Interviewer: The starting design is a 72-residue minibinder against a (2Fe-2S)-binding protein from Bacteroidota.

Target: MENNKIDRSEFMKQVGISFGAILLMNCLQACDSGGEVPDPNPGGNSGKVDFVLDLNNATYAVLKNKGGNVVVKPQNIIVARTNTDTFIAVSAICTHQASTINYRAASNDFLCPNHLSEFTADGTVQKGPATTPLKKYLVSVDVTNNTVRIFE

Starting binder: SSDEEFEKWLPEATEYWLDRVSSPKKKRLIREASRLTKEDFEELKKEGITEEQATELRSELIKIMIAIEDMP

Predicted starting complex, target first:
Amino acid sequence: MENNKIDRSEFMKQVGISFGAILLMNCLQACDSGGEVPDPNPGGNSGKVDFVLDLNNATYAVLKNKGGNVVVKPQNIIVARTNTDTFIAVSAICTHQASTINYRAASNDFLCPNHLSEFTADGTVQKGPATTPLKKYLVSVDVTNNTVRIFE
Amino acid sequence: SSDEEFEKWLPEATEYWLDRVSSPKKKRLIREASRLTKEDFEELKKEGITEEQATELRSELIKIMIAIEDMP
């Protein structure tokens, strides 16, 4: 009867998850401590966002891959490389209840986990209950130095 | 409260993803992901779940649901 359960290891195998983001008891406390990235521009005090991500840094290397994304926690900006090989950056904070949003590469959109609000790649509300768009940031890519600049 | 909000959220999120996929295999995996998340929530609840823990559970389940949807 209870033998219909899939154990966690078998579940991950069937889903094909290669990351350590497993549901959940061993990860919850460690993931939060490992999920934030350093402030890439600690001296930027103009009141405007302007910082550079070095993709040769292991923390940002996920952005070398299509669909890769990272949340820059001090600024609360999510930066994603799309499946069409462009970069987008929007505020990572859902405008409904301030949860951190997730990027969906297949849809090229963002999803808030709290009430499943959807936002386009440009930050426009696609589906409520959120009603206010995410702030969109400008992105400049330097392919020679392998860096991505996020600014407004 | 974090407990009450999570208990309402989990079925809603599960139905959201069940509606997005048509494959019986994907639907089964979505239900299993939901069940495993419920088990973790109930374990954390024994010691008083924090808002940060509830937020992390939601975020992790959403990442898994996205992975299931993207399966071939």

How does it sit?

Designer: Its first helix lies against target Arg104 and the stretch from Leu111 to Glu118. The second meets the target's N-terminal region around Phe11, and the third spans both patches. All structures and binding effects here are computed, not measured.

Interviewer: Binder Glu32, in helix 2, rests against target Ile6 and Phe11. Is E32L expected to increase affinity?

Designer: No, a large decrease is expected. The mutant has no reliable predicted placement. Leucine looks suited to these nonpolar neighbours, so the contacts don't explain the loss.

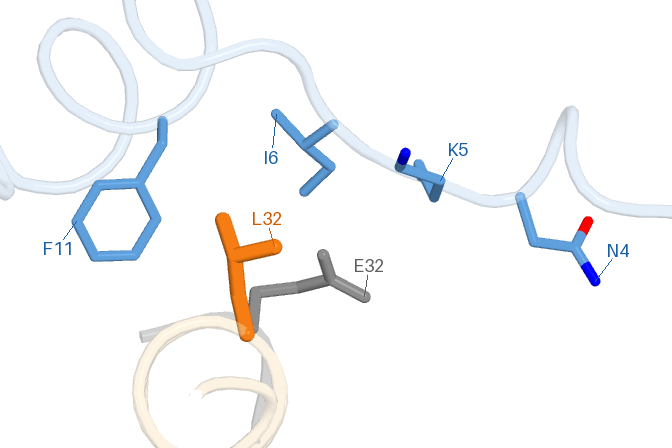
E32L overlaid on the parent's pose, with the old side chain gray, the new one orange, and target Asn4, Lys5, Ile6 and Phe11 blue. Only one of the repeated predictions is pictured each time, with dashes for its possible hydrogen bonds; a bond that most other predictions lack is treated as absent in the text.

Interviewer: E32M replaces the same glutamate beside target Ile6 and Phe11. True or false: mutant and parent bind about equally?

Designer: False; predicted binding is far worse, again without a dependable pose. Both branched and flexible hydrophobic replacements lose, suggesting that glutamate's charge or polarity matters.

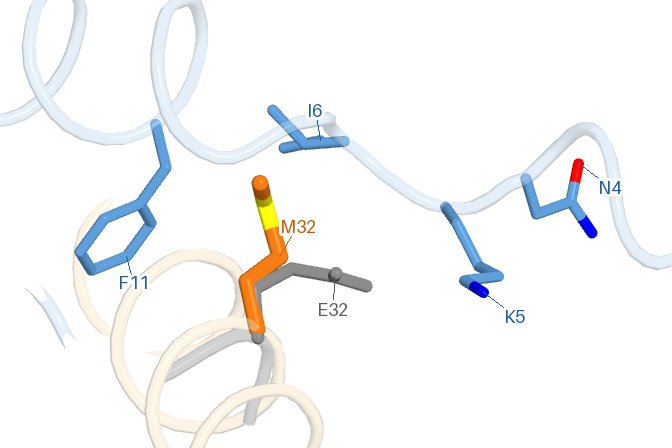
E32M overlaid on the parent's pose, near target Lys5, Ile6 and Phe11.

Interviewer: Binder Arg20, in helix 1, sits near another positive charge, target Arg104. Is R20D bad news?

Designer: Yes, very bad news for predicted binding. No convincing complex emerges, although reversing the charge looks attractive. Perhaps aspartate is too short, or supports the helix poorly.

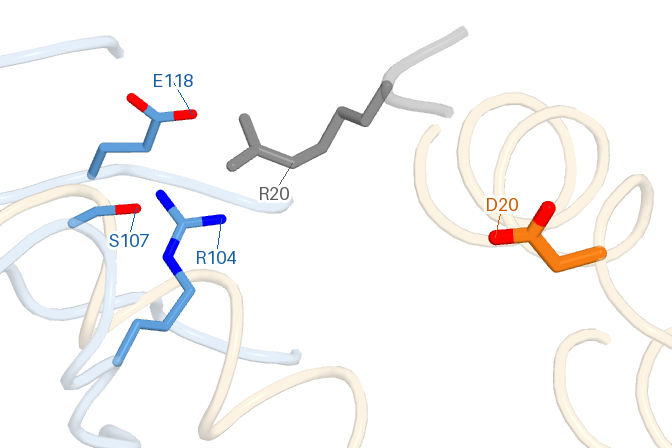
R20D superimposed on the parent's pose, with target Arg104, Ser107 and Glu118.

Interviewer: Binder Lys63, in helix 3, only grazes target Asn102. Is K63D beneficial, detrimental or neutral?

Designer: Strongly detrimental in the prediction, which leaves the binder's position uncertain. So faint a contact hardly explains that; altered charge or a weakened helix might.

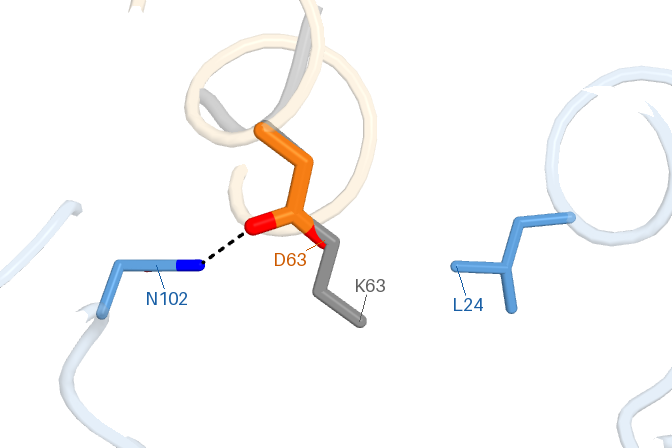
K63D with target Leu24 and Asn102.

Interviewer: Binder Leu29, in helix 2, nestles against target Phe11, Gln14 and Val15. Does L29Y make the binder less sticky?

Designer: Yes, it is predicted to be much less sticky, with no settled pose. Tyrosine's larger, polar-tipped ring probably fits badly where leucine sits.

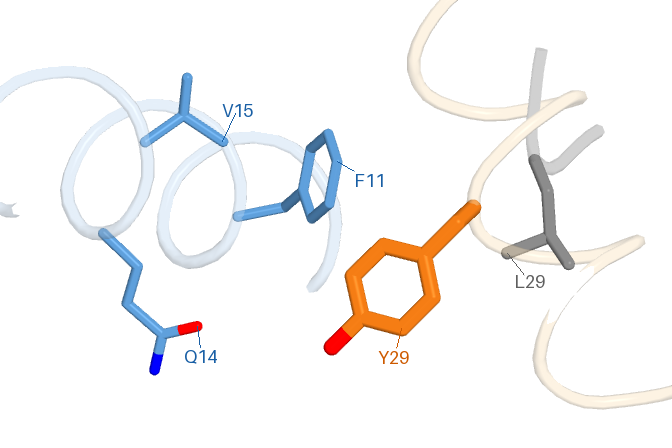
L29Y with target Phe11, Gln14 and Val15.

Interviewer: Binder Trp17, in helix 1, leans on target Leu111. Does W17F improve binding?

Designer: Yes, predicted binding improves greatly, and this mutant becomes the parent. Phenylalanine keeps the Leu111 contact, while the backbone of binder Leu36 gains a hydrogen bond to target Arg8. The smaller ring may let the whole binder seat better.

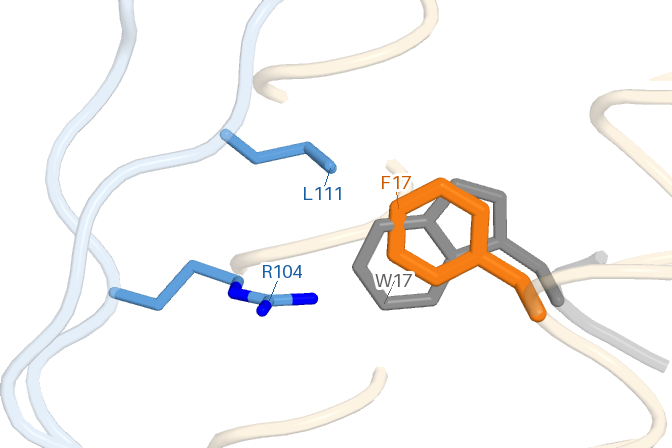
W17F with target Arg104 and Leu111.

Interviewer: Binder Glu52, in helix 3, has no consistent target contact. Should E52K raise affinity over the new parent?

Designer: No change is expected. Lysine finds no steady partner either, which probably explains the tolerance. The parent stays.

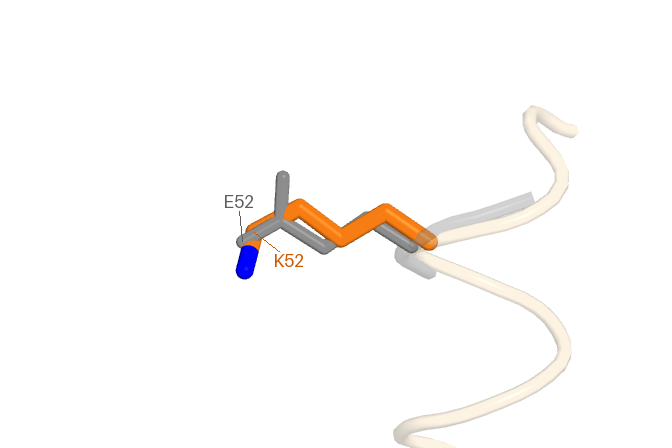
E52K, with no target residue close enough to draw.

Interviewer: Binder Glu43, in helix 2, also lacks a lasting contact. True or false: E43F binds about as well as the parent?

Designer: True, as modelled. The ring forms no steady contact, so it presumably buries little against the target. Glu43 is kept.

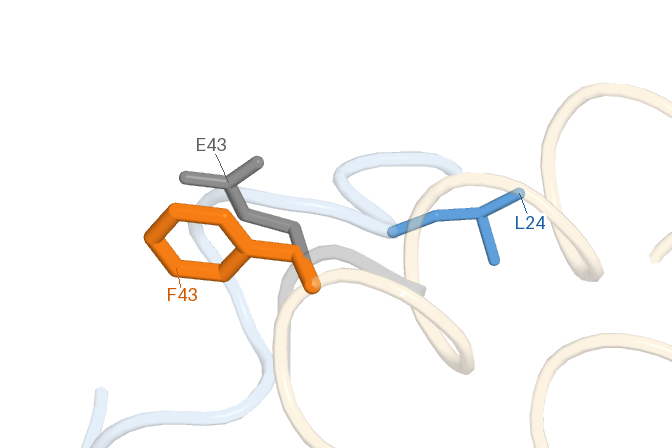
E43F with target Leu24.

Interviewer: In this parent, Leu44 of helix 2 has no steady hold on the target. Is L44I bad news?

Designer: Neither good nor bad for predicted binding. Isoleucine brushes target Leu28, apparently too lightly to matter, and isn't carried forward.

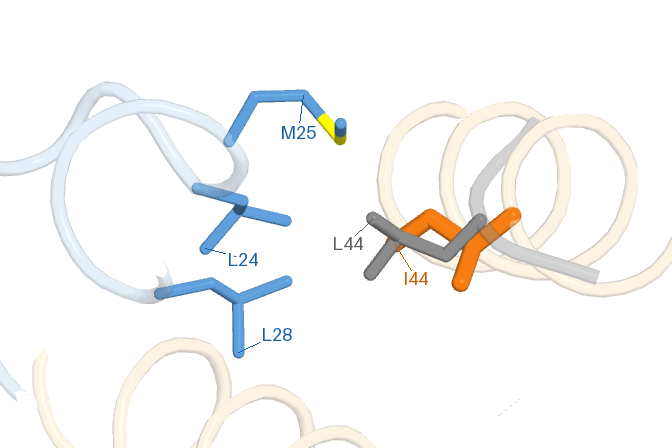
L44I with target Leu24, Met25 and Leu28.

Interviewer: Binder Ile68, in helix 3, presses against target Phe11 and Val15. Choose a label for I68M: beneficial, detrimental or neutral.

Designer: Detrimental, by a wide computed margin, and no trustworthy pose remains. Methionine is also hydrophobic, so this patch may need isoleucine's compact, branched shape.

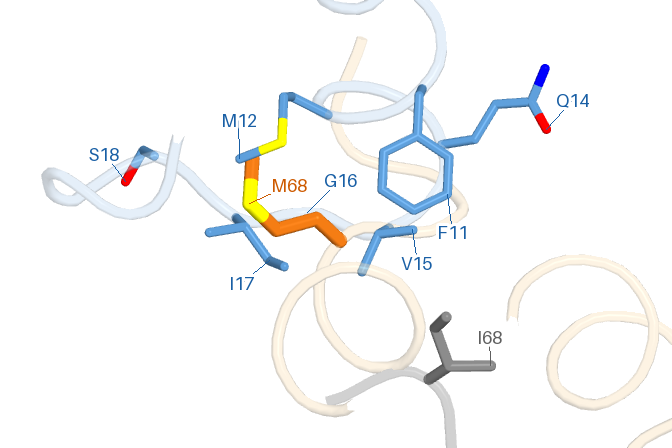
I68M overlaid on the parent's pose, with target residues including Phe11, Gln14 and Val15.

Interviewer: Binder Tyr16, in helix 1, hydrogen-bonds to target Arg104 and Glu118 and lies against Leu111 and Leu116. Is the Y16K mutant less sticky?

Designer: Yes, far less in the prediction, and it cannot be placed reliably. Lysine could in principle pair with Glu118, but it probably sacrifices the ring's packing and brings positive charge near Arg104.

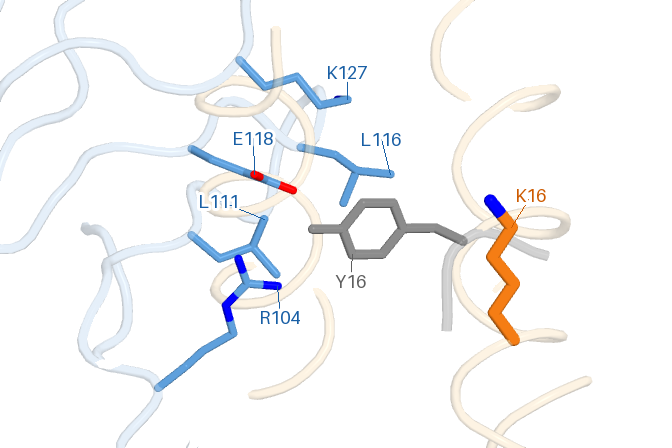
Y16K superimposed on the parent's pose, with target Arg104, Leu111, Leu116, Glu118 and Lys127.

Interviewer: Binder Arg58, in helix 3, skims target Pro113 and Asn114. Does R58E improve binding?

Designer: No, it's predicted to be roughly neutral, so Arg58 stays. Glutamate skims the same loop. Binder Ile64 gains contact with target Leu24, while binder Leu36 loses its hydrogen bond to target Arg8; these changes may offset each other.

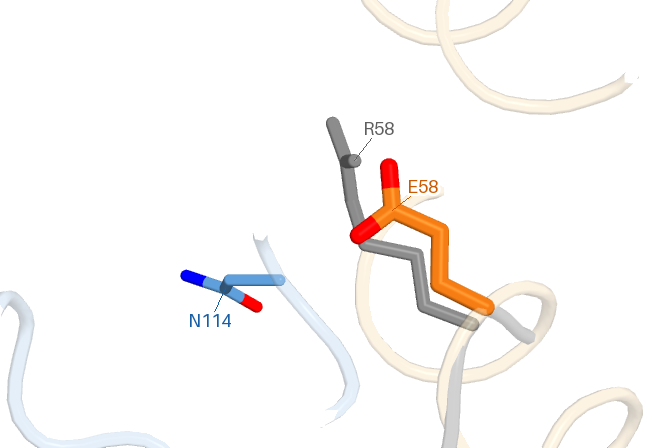
R58E with target Asn114.

Interviewer: Binder Glu56, in helix 3, has no regular target partner. Is E56K expected to increase affinity?

Designer: No, expected affinity is about the same. Lysine just reaches target Cys31. Binder Arg20 gains a hydrogen bond to target Ser107, and binder Glu60 meets target Cys27. These additions apparently count for little, and the parent is unchanged.

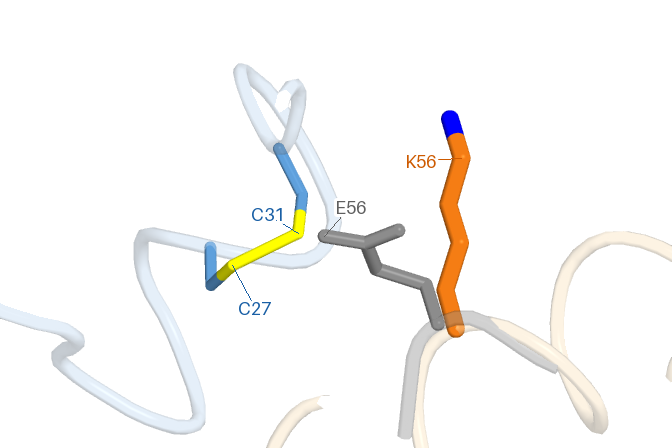
E56K with target Cys27 and Cys31.

Interviewer: Binder Asp70, late in helix 3, lightly touches target Ala105 and Ala106. True or false: D70F and the parent bind about equally?

Designer: False; modelled binding is far worse. The ring lies against target Gly67, Asn83 and Ala105, but the hydrogen bond from binder Leu36 to target Arg8 disappears. Accommodating the bulk may disturb the fit elsewhere. That bond alone is unlikely to explain it, since R58E loses it too.

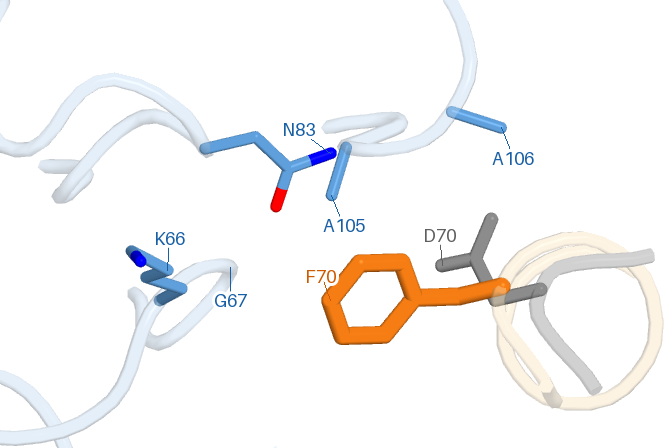
D70F with target Lys66, Gly67, Asn83, Ala105 and Ala106.

Interviewer: Binder Glu60, within helix 3, rests on target Ala21. Is E60P bad news?

Designer: Yes, predicted binding falls sharply. Proline makes no steady contact and the binder shifts. Its Ala33 leaves target Phe11, and its Leu36 trades target Arg8 for Met12. Proline lacks the backbone NH that a helix uses, so it probably distorts helix 3.

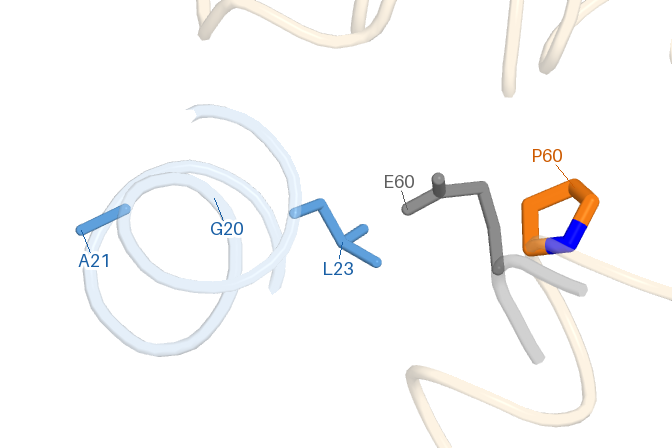
E60P with target Gly20, Ala21 and Leu23.

Interviewer: Binder Phe17, in helix 1, contacts target Leu111. Is F17Y beneficial, detrimental or neutral?

Designer: Beneficial; predicted binding improves, and the substitution is kept. Tyrosine retains the Leu111 contact and adds a hydrogen bond to target Arg104, probably through its hydroxyl. Binder Arg20 also hydrogen-bonds to target Ser107, while binder Arg58 and Ile62 settle against target Asn114 and Leu111, respectively. A single ring with a polar tip seems to suit this mixed surface.

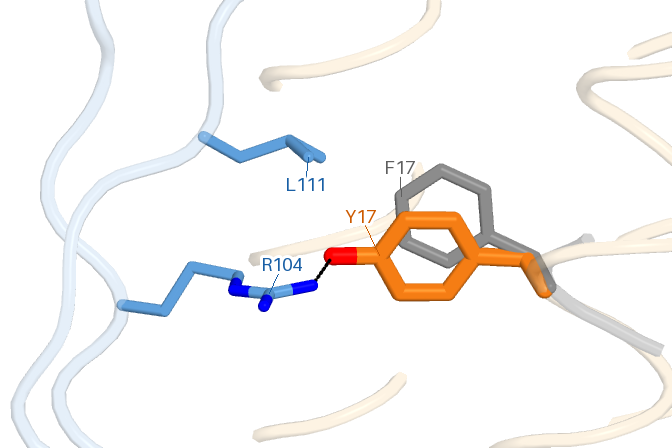
F17Y with target Arg104 and Leu111.

Interviewer: Which design is best overall?

Designer: The one carrying just W17Y, reached through W17F and then F17Y. It is predicted to bind far better than the start, with a confidently modelled interface.

Final binder: SSDEEFEKWLPEATEYYLDRVSSPKKKRLIREASRLTKEDFEELKKEGITEEQATELRSELIKIMIAIEDMP

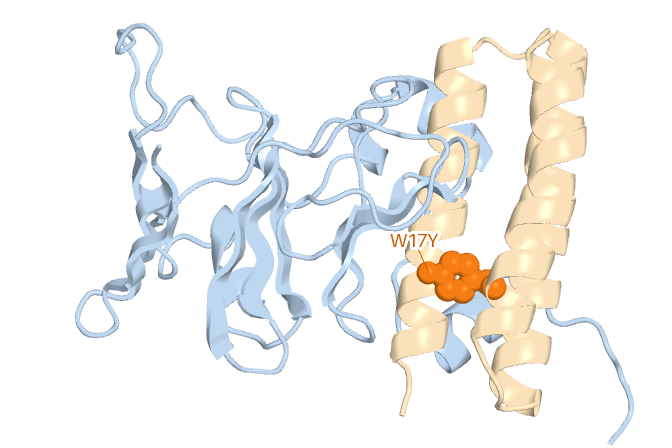
The final complex, with the target pale blue, the binder pale orange and the W17Y side chain as orange spheres.

Interviewer: What does this target want from a binder?

Designer: The predictions favor covering two patches. Around target Arg104 and Leu111, they favor tyrosines at binder positions 16 and 17, combining ring packing with hydrogen bonds. At 17, tyrosine beats phenylalanine, which beats tryptophan. Around target Phe11 and Val15, they favor the branched aliphatic side chains of binder Leu29 and Ile68, with Glu32 alongside. Binder Arg20 and Lys63 both fare much better than aspartate.

Other modelled contacts go untested: binder Trp9 hydrogen-bonds to the backbone of target Pro113 and Asn114, binder Asp40 forms a salt bridge with target Arg8, and binder Leu36, Ile62, Ile64 and Ile66 supply packing.

The substitutions at binder positions 43, 44, 52, 56 and 58 make little predicted difference. The predictions argue against lysine at 16, bulky rings at 29 or 70, hydrophobic replacements at 32, methionine at 68, and proline within helix 3.